Substitutions in an antibody Fv against ribosomal protein bS6

The target was small ribosomal subunit protein bS6 from Eubacteriales.

Target sequence: MANQYQLITVLNPANGEEAVNSLIESIKSKIESGATIDALDNLGTKHLAYEINDQREGLYLKVVYTADSEFPKEIERVLNITDGVLRYLTVRVSE

Starting Fv, numbered sequentially along each chain: VH: QVQLVQSGAEVKKPGSSVKVSCKASGGKFSKSFFGWVRQAPGQGLEWMGVIWPFLGLLDYPQRFQGRVTITADESTATAYMELRSLRSDDTAVYYCARGNDWLLDAGASAYWGQGTLVTVSS VL: DIQMTQSPSSLSASVGDRVTITCRASDMITYLVNWYQHKPGEAPKLLIYSSYKLHTGVPSRFSGSGSGTDFTLTINNLQPEDFATYYCQQASFLPYSFGGGTKVEIK

Backbone model:
Amino acid sequence: MANQYQLITVLNPANGEEAVNSLIESIKSKIESGATIDALDNLGTKHLAYEINDQREGLYLKVVYTADSEFPKEIERVLNITDGVLRYLTVRVSE
Amino acid sequence: QVQLVQSGAEVKKPGSSVKVSCKASGGKFSKSFFGWVRQAPGQGLEWMGVIWPFLGLLDYPQRFQGRVTITADESTATAYMELRSLRSDDTAVYYCARGNDWLLDAGASAYWGQGTLVTVSS
Amino acid sequence: DIQMTQSPSSLSASVGDRVTITCRASDMITYLVNWYQHKPGEAPKLLIYSSYKLHTGVPSRFSGSGSGTDFTLTINNLQPEDFATYYCQQASFLPYSFGGGTKVEIK
Repeated sequence: MANQYQLITVLNPANGEEAVNSLIESIKSKIESGATIDALDNLGTKHLAYEINDQREGLYLKVVYTADSEFPKEIERVLNITDGVLRYLTVRVSE
Repeated sequence: QVQLVQSGAEVKKPGSSVKVSCKASGGKFSKSFFGWVRQAPGQGLEWMGVIWPFLGLLDYPQRFQGRVTITADESTATAYMELRSLRSDDTAVYYCARGNDWLLDAGASAYWGQGTLVTVSS
Repeated sequence: DIQMTQSPSSLSASVGDRVTITCRASDMITYLVNWYQHKPGEAPKLLIYSSYKLHTGVPSRFSGSGSGTDFTLTINNLQPEDFATYYCQQASFLPYSFGGGTKVEIK
């Protein structure tokens, strides 16, 4: 059964605009391999409320996608090993 | 369920600052955003900023940049909003707001504090 | 930043009426538009989230729709408790922003 999910990632912007844009495209491609992207929003670089991995800024990427219930685990596994991903949170869109 | 209880009303002089607290109960404190919204007399609702403790998100509208500081203390489950360099047009009711745990990304504020009146007069 | 232009700014209606409130975004946004009801002396109350989804406990006479730049809140069979001010809010981009509000008054 397909469900809609929202993924918010906090990406490390320190390696410059081209590097972070490449990371965004990589994440998009990995999600598209098993899901339909319903929305993808680059929320821009924001000041962090606290340091994450010595970073004071993070780029926030919001992706809404539709996939089978097992797919979010696969994407999270990939994110856990992807350089430049500081944080992420997946929420099933429901009521 | 989630409840948000704000600190009491304050009367302030121009040029001073105010810090409003918002104590949360229920839910997972850090997993949702906290927003601050105000309404001046005769005006509409106005976002002042958001904090999302788990994700480290902190964002302010440009008109408040430099004057507002929003923080969160997980150990006391309390969010704070400090507004500095107060002017008379900062007189307003200030609300804290919080998202649902399952609607974090919708940016929808399902829970609201009771509001805190801040009056700025000479 | 995204501006939300809400119309009308006020309207007068009778119990039983159908009223329609619109919001227009200054640029294309996603379906992440929320609607709130606000009465004097009370905190705002979430009615509709994600453009069309009814929040728990909200009567089914409230509905929402829209996409792109144009979003609508509809109240069918207006009841005495529905006289309030209504706000749209976009959550597609930070900072979030509210529309200017629509005051629904008894005719």

All structures and outcomes here were computed from predicted interfaces, not measured.

The first variant was H:L58→G in CDR-H2 (H: and L: mark the antibody's heavy and light chains, and target residues have no prefix). The leucine rested against A49. With this substitution, contact with the target was predicted to weaken. No reliable pose emerged, perhaps because glycine removed that nonpolar contact and loosened the backbone. The starting design stayed.

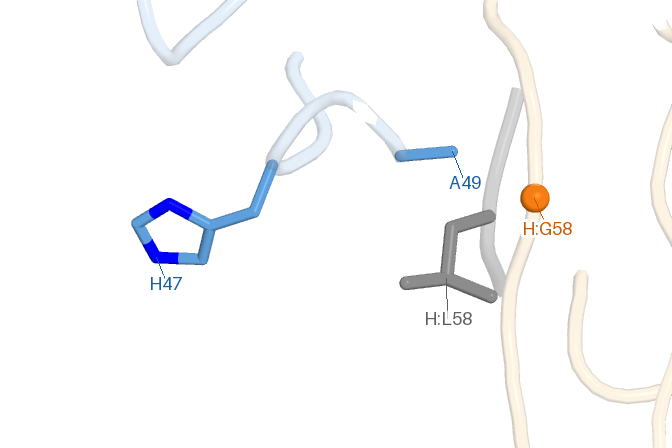
H:L58→G near H47 and A49 of the target, with the old side chain gray, the new one orange and target residues blue. Dashes in these pictures mark polar contacts in a single prediction; the description keeps to bonds found in a majority of the models.

In the same loop came H:G56→A. The glycine's backbone hydrogen-bonded to Y60 and to the backbone of A49. For this variant, predicted binding improved. Alanine kept those bonds and nestled against L48, Y50 and I52, while H:F54 gained contact with R87. The methyl group probably filled a small hydrophobic gap, and this became the best design so far.

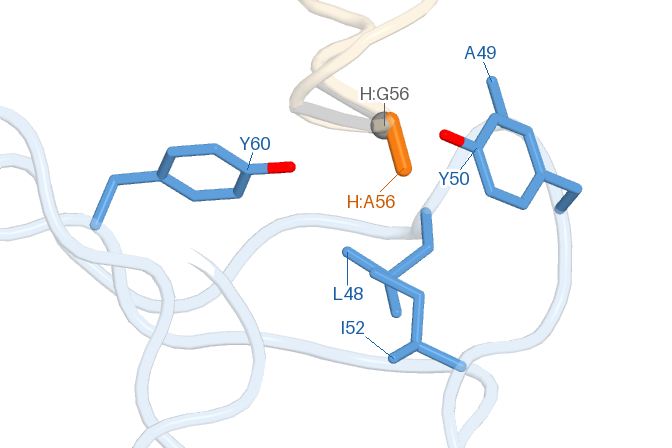
H:G56→A with target residues L48, A49, Y50, I52 and Y60.

H:L55→A was combined with L:S92→F and L:L94→I in CDR-L3. H:L55 lay on I8, V10 and L89 and bonded to Y60 through its backbone, the backbone of L:S92 bonded to K62, and L:L94 leaned on K46. Modelled binding was far weaker than in the best design so far, with no dependable placement on the target. Shortening a leucine on a hydrophobic patch was a plausible cause, but the light-chain substitutions could also have contributed. All were discarded.

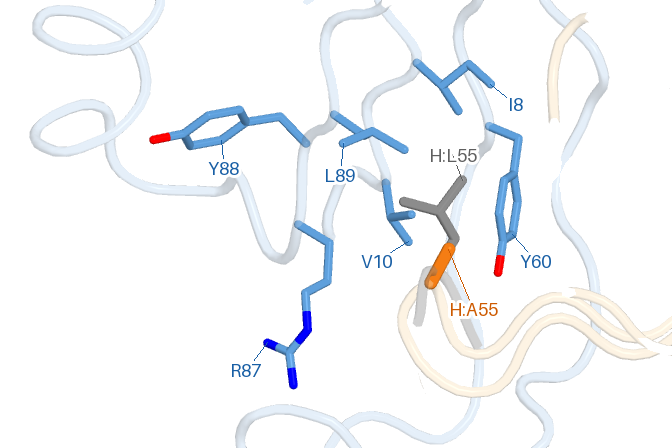
H:L55→A with target residues I8, V10, Y60 and L89.

H:D59→P replaced a CDR-H2 aspartate that formed a salt bridge with K46. Contact with the target was expected to weaken greatly, and the model could not settle on a pose. Proline has neither a charge nor a backbone NH, so it may have both broken the ion pair and distorted the chain. The aspartate stayed.

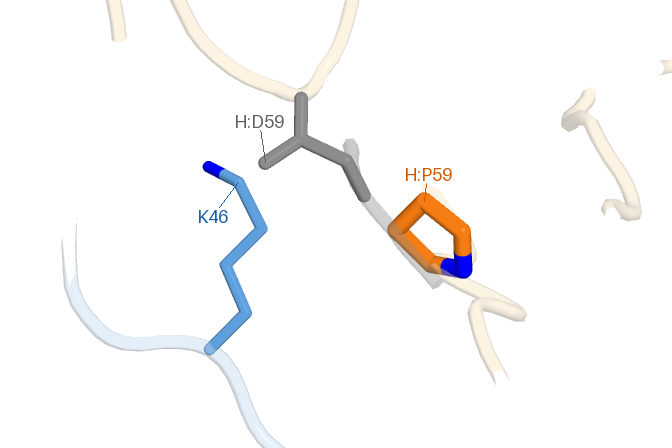
H:D59→P beside target residue K46.

Next, H:L57→F came with H:W102→G and H:L103→D in CDR-H3. H:L57 sat against Y60 and bonded to it through the backbone, while H:W102 only grazed V91 and R92, and H:L103 brushed V91 and S94. Predicted binding was about unchanged. Phenylalanine kept the Y60 interactions and reached K46, glycine made no lasting contact, and aspartate skimmed V91 and R92. The bulky CDR-H3 side chains seemed dispensable, although opposing effects could have cancelled. The set was not kept.

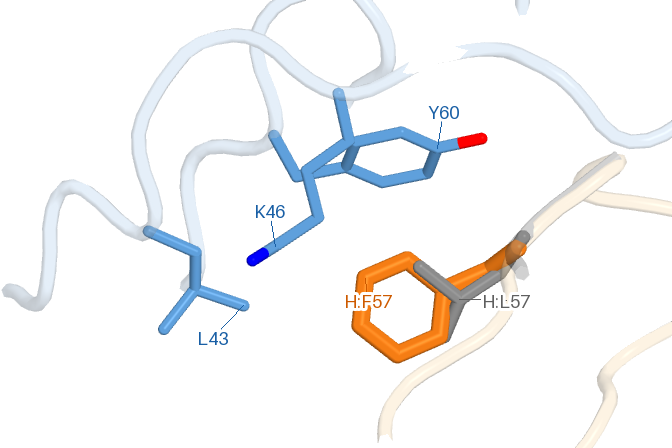
H:L57→F with target residues L43, K46 and Y60.

L:Y31→L in CDR-L1 replaced a tyrosine that hydrogen-bonded to Q4 and lay against Q4 and V64. In this variant, computed binding was about as strong as in the best design so far. Leucine had no stable contact, but L:T30 picked up V64 and L:L32 picked up V93, which may have offset the loss. The tyrosine was retained.

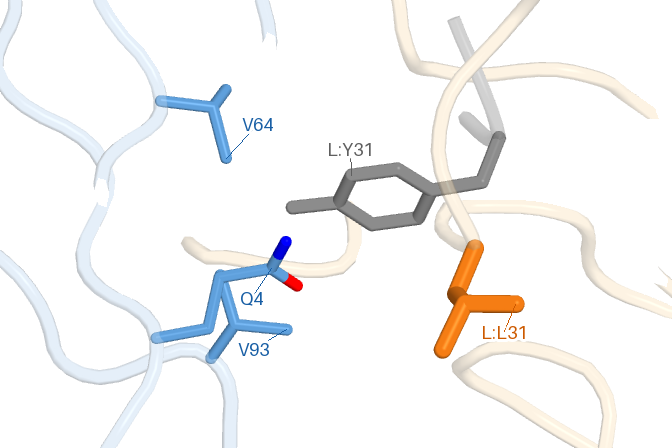
L:Y31→L with target residues Q4, V64 and V93.

L:Y52→S changed a CDR-L2 residue with no consistent target contact. With it, the interaction was predicted to strengthen. Serine did not engage the target either, so the contacts did not explain the gain. It was carried forward in the best design so far.

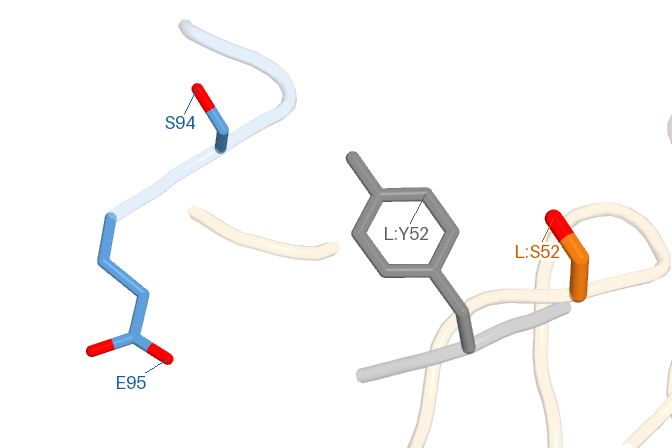
L:Y52→S near target residues S94 and E95.

H:L103→E was tried alone, where the leucine just brushed V93. Expected binding remained much the same. Glutamate lightly touched V91, V93 and S94, and L:Y31 gained contact with V64. Position 103 probably lay too far out on the rim for its charge to matter much, and the variant was set aside.

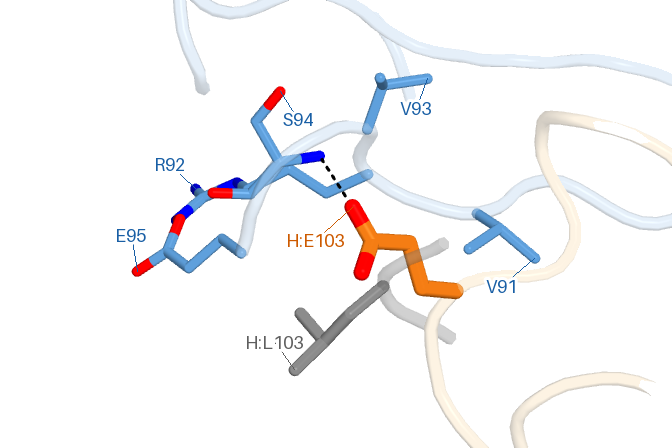
H:L103→E alongside target residues V91 to E95.

H:A56→N replaced the alanine that fitted against L48, Y50 and I52 and made backbone bonds to A49 and Y60. Modelled binding was far weaker than in the best design so far. Asparagine kept those interactions and even added hydrogen bonds to the backbone of A49 and Y50. However, H:P53 and H:F54 lost their backbone bonds to Y50, and H:F54 left R87. The larger, polar side chain apparently made its own bonds at the expense of its neighbors' fit. Alanine stayed.

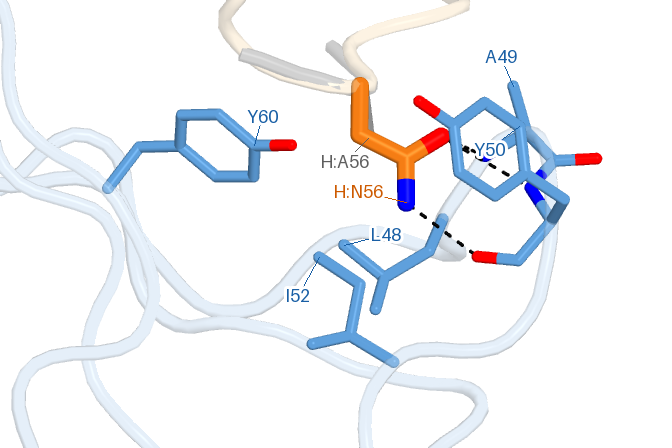
H:A56→N with target residues L48, A49, Y50, I52 and Y60.

Another variant joined H:P53→L in CDR-H2 with H:L103→E and H:G107→N in CDR-H3. The proline's backbone bonded to Y50, H:L103 grazed V93, and the glycine had no persistent contact. Together, they were predicted to strengthen the interaction. Leucine kept the Y50 bond, glutamate skimmed V91 and R92, and asparagine hydrogen-bonded to Q6. L:T30 also reached A39, and L:F93 reached D41. Since H:L103→E alone had changed little, the gain more likely involved position 53 or 107, with the Q6 bond one candidate. All three entered the best design so far.

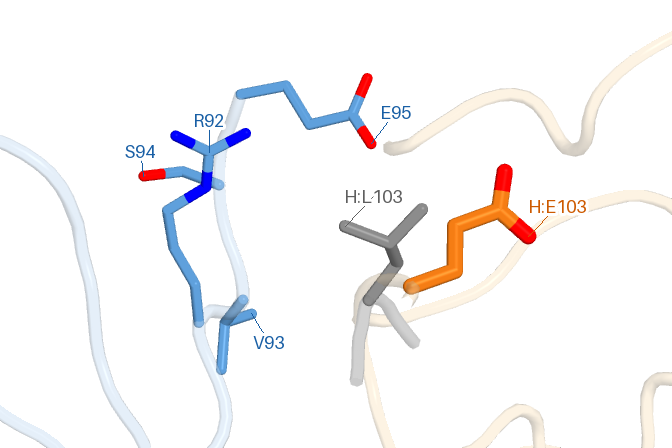
H:L103→E beside target residues R92, V93, S94 and E95.

L:T30→I altered the CDR-L1 threonine now resting on A39. Predicted binding hardly moved. Isoleucine made the same contact, suggesting that either β-branched side chain could serve there. Threonine was kept.

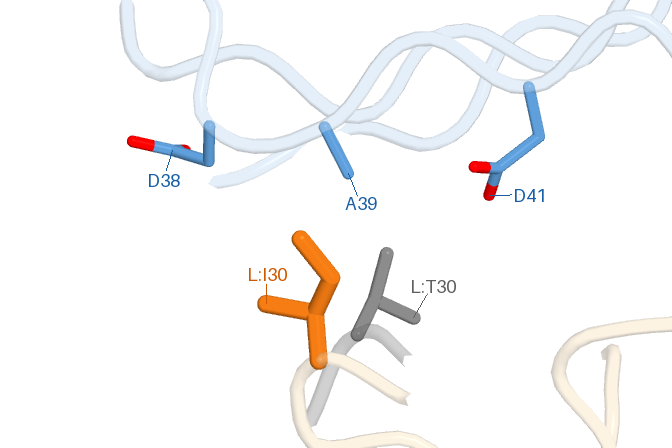
L:T30→I with target residues D38, A39 and D41.

H:K31→F in CDR-H1 was combined with H:A56→N and H:N107→D. The lysine had only a glancing contact with L89, the alanine held its place against L48, Y50 and I52 with backbone bonds to A49 and Y60, and the asparagine bonded to Q6. Computed binding was far weaker than in the best design so far, and no trustworthy pose was found. H:A56→N was the leading suspect, given its earlier result, so little could be concluded about the other two. None was adopted.

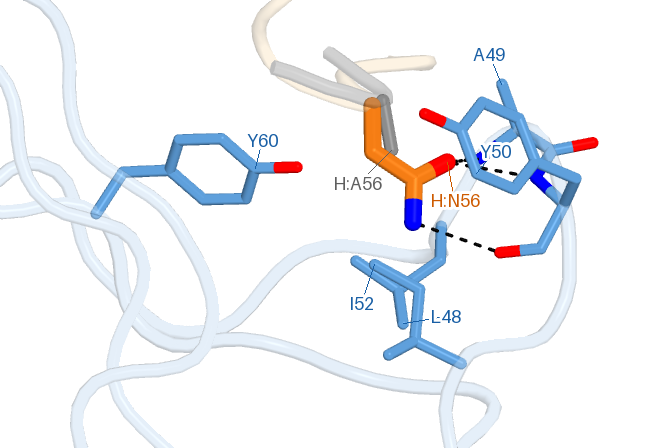
H:A56→N among target residues L48, A49, Y50, I52 and Y60.

H:L58→V and H:D59→G together changed the leucine on A49 and the aspartate paired with K46. Contact with the target was expected to weaken sharply. Neither new residue held onto the target. Although H:L53 settled against Y50, H:L55 lost Y88, H:L57 lost its backbone bond to Y60, and L:L94 lost K46. The blame could not be divided, but the result agreed with the earlier substitutions at both positions in suggesting that this stretch steadied the wider interface. Both original residues stayed.

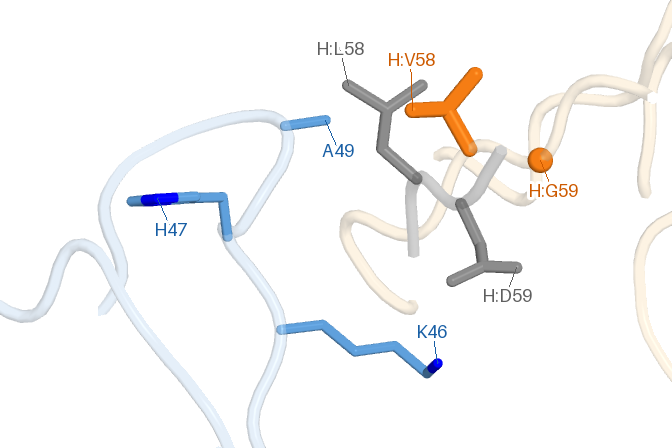
H:L58→V and H:D59→G with target residues K46, H47 and A49.

L:Y31→G removed the tyrosine that touched and hydrogen-bonded to Q4. For this variant, predicted binding deteriorated. Glycine made no sustained contact, and L:T30 came off A39. Leucine had also lost Q4 without a clear penalty, albeit in an earlier design, so the likelier problem was a loop left too flexible or too poorly filled for neighbors to compensate. Tyrosine remained.

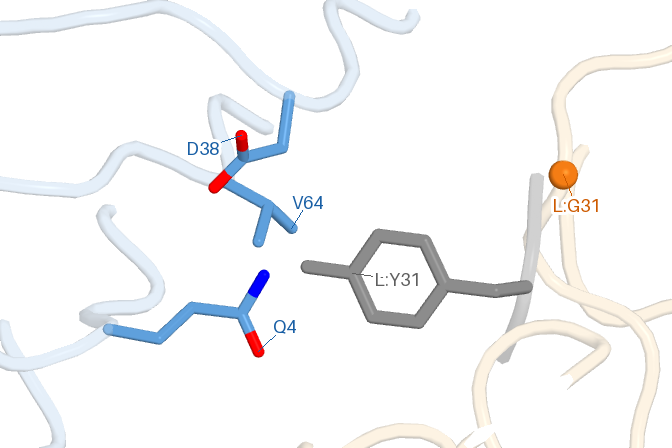
L:Y31→G with target residues Q4, D38 and V64.

H:W102→S was paired with H:N107→Q in CDR-H3. The tryptophan by then had no regular target contact, and the asparagine bonded to Q6. Modelled binding was far stronger than in the best design so far. Serine just brushed S94, while glutamine hydrogen-bonded to both Q6 and K62. H:D105 gained a backbone bond to Q6 and contact with V91, and H:I51 met A49. In exchange, H:F54 lost its Y50 bond and R87 contact, and L:T30 left A39. Glutamine's longer reach and the removal of a bulky ring may both have helped seat the loop, but neither was tested alone. Both were kept.

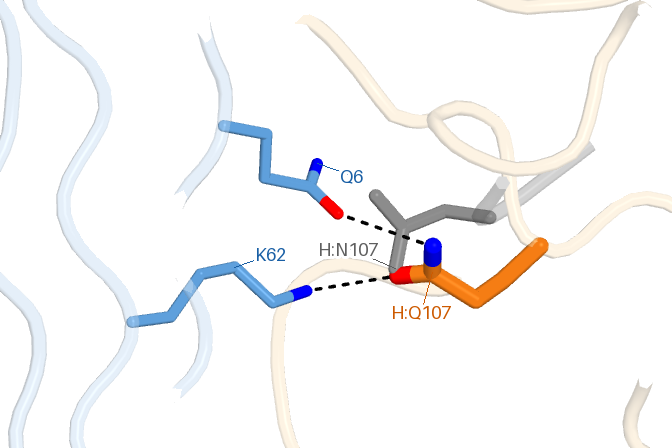
H:N107→Q with target residues Q6 and K62.

That variant was the best overall, with a confidently modelled interface and far better predicted binding than the start. It carried H:P53→L, H:G56→A, H:W102→S, H:L103→E, H:G107→Q and L:Y52→S.

Final sequence: VH: QVQLVQSGAEVKKPGSSVKVSCKASGGKFSKSFFGWVRQAPGQGLEWMGVIWLFLALLDYPQRFQGRVTITADESTATAYMELRSLRSDDTAVYYCARGNDSELDAQASAYWGQGTLVTVSS VL: DIQMTQSPSSLSASVGDRVTITCRASDMITYLVNWYQHKPGEAPKLLIYSSSKLHTGVPSRFSGSGSGTDFTLTINNLQPEDFATYYCQQASFLPYSFGGGTKVEIK

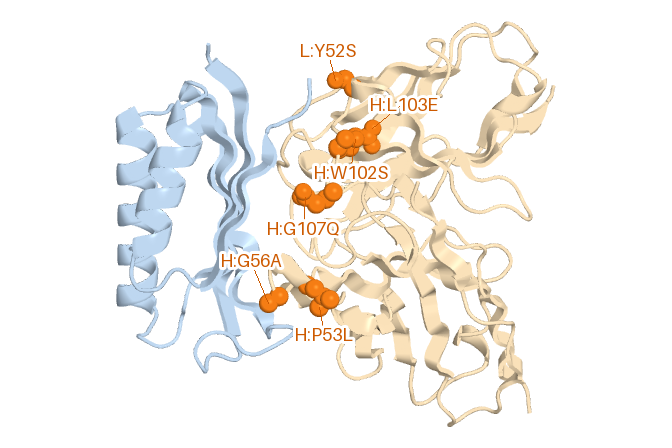
The whole final complex, with the target pale blue, the binder pale orange and side chains that differ from the start as orange spheres.

Overall, the predictions favored an interface built around CDR-H2. Large hydrophobic side chains at H:W52, H:F54 and H:L55 covered the target's patch of I8, V10 and L89, while the loop's backbone bonded to A49, Y50 and Y60. Position H:56 suited a small nonpolar group against L48 and Y50, with alanine preferred to glycine and strongly preferred to asparagine. Leucine at H:58 against A49 and an acidic H:59 opposite K46 appeared worth preserving.

Beyond that loop, the favored design placed a long, neutral hydrogen-bonding side chain at H:107 between Q6 and K62, kept H:L104 on V91, and had L:F93 and L:L94 against L43. Serine was preferred to tyrosine at L:52 for reasons the contacts did not reveal, while H:102, H:103 and L:30 looked tolerant. The predictions argued against crowding H:56, putting glycine at H:58 or L:31, and giving up the aspartate at H:59, and they cautioned against trimming H:L55. An extra hydrogen bond was no guarantee of better predicted binding when the surrounding loop lost its own contacts.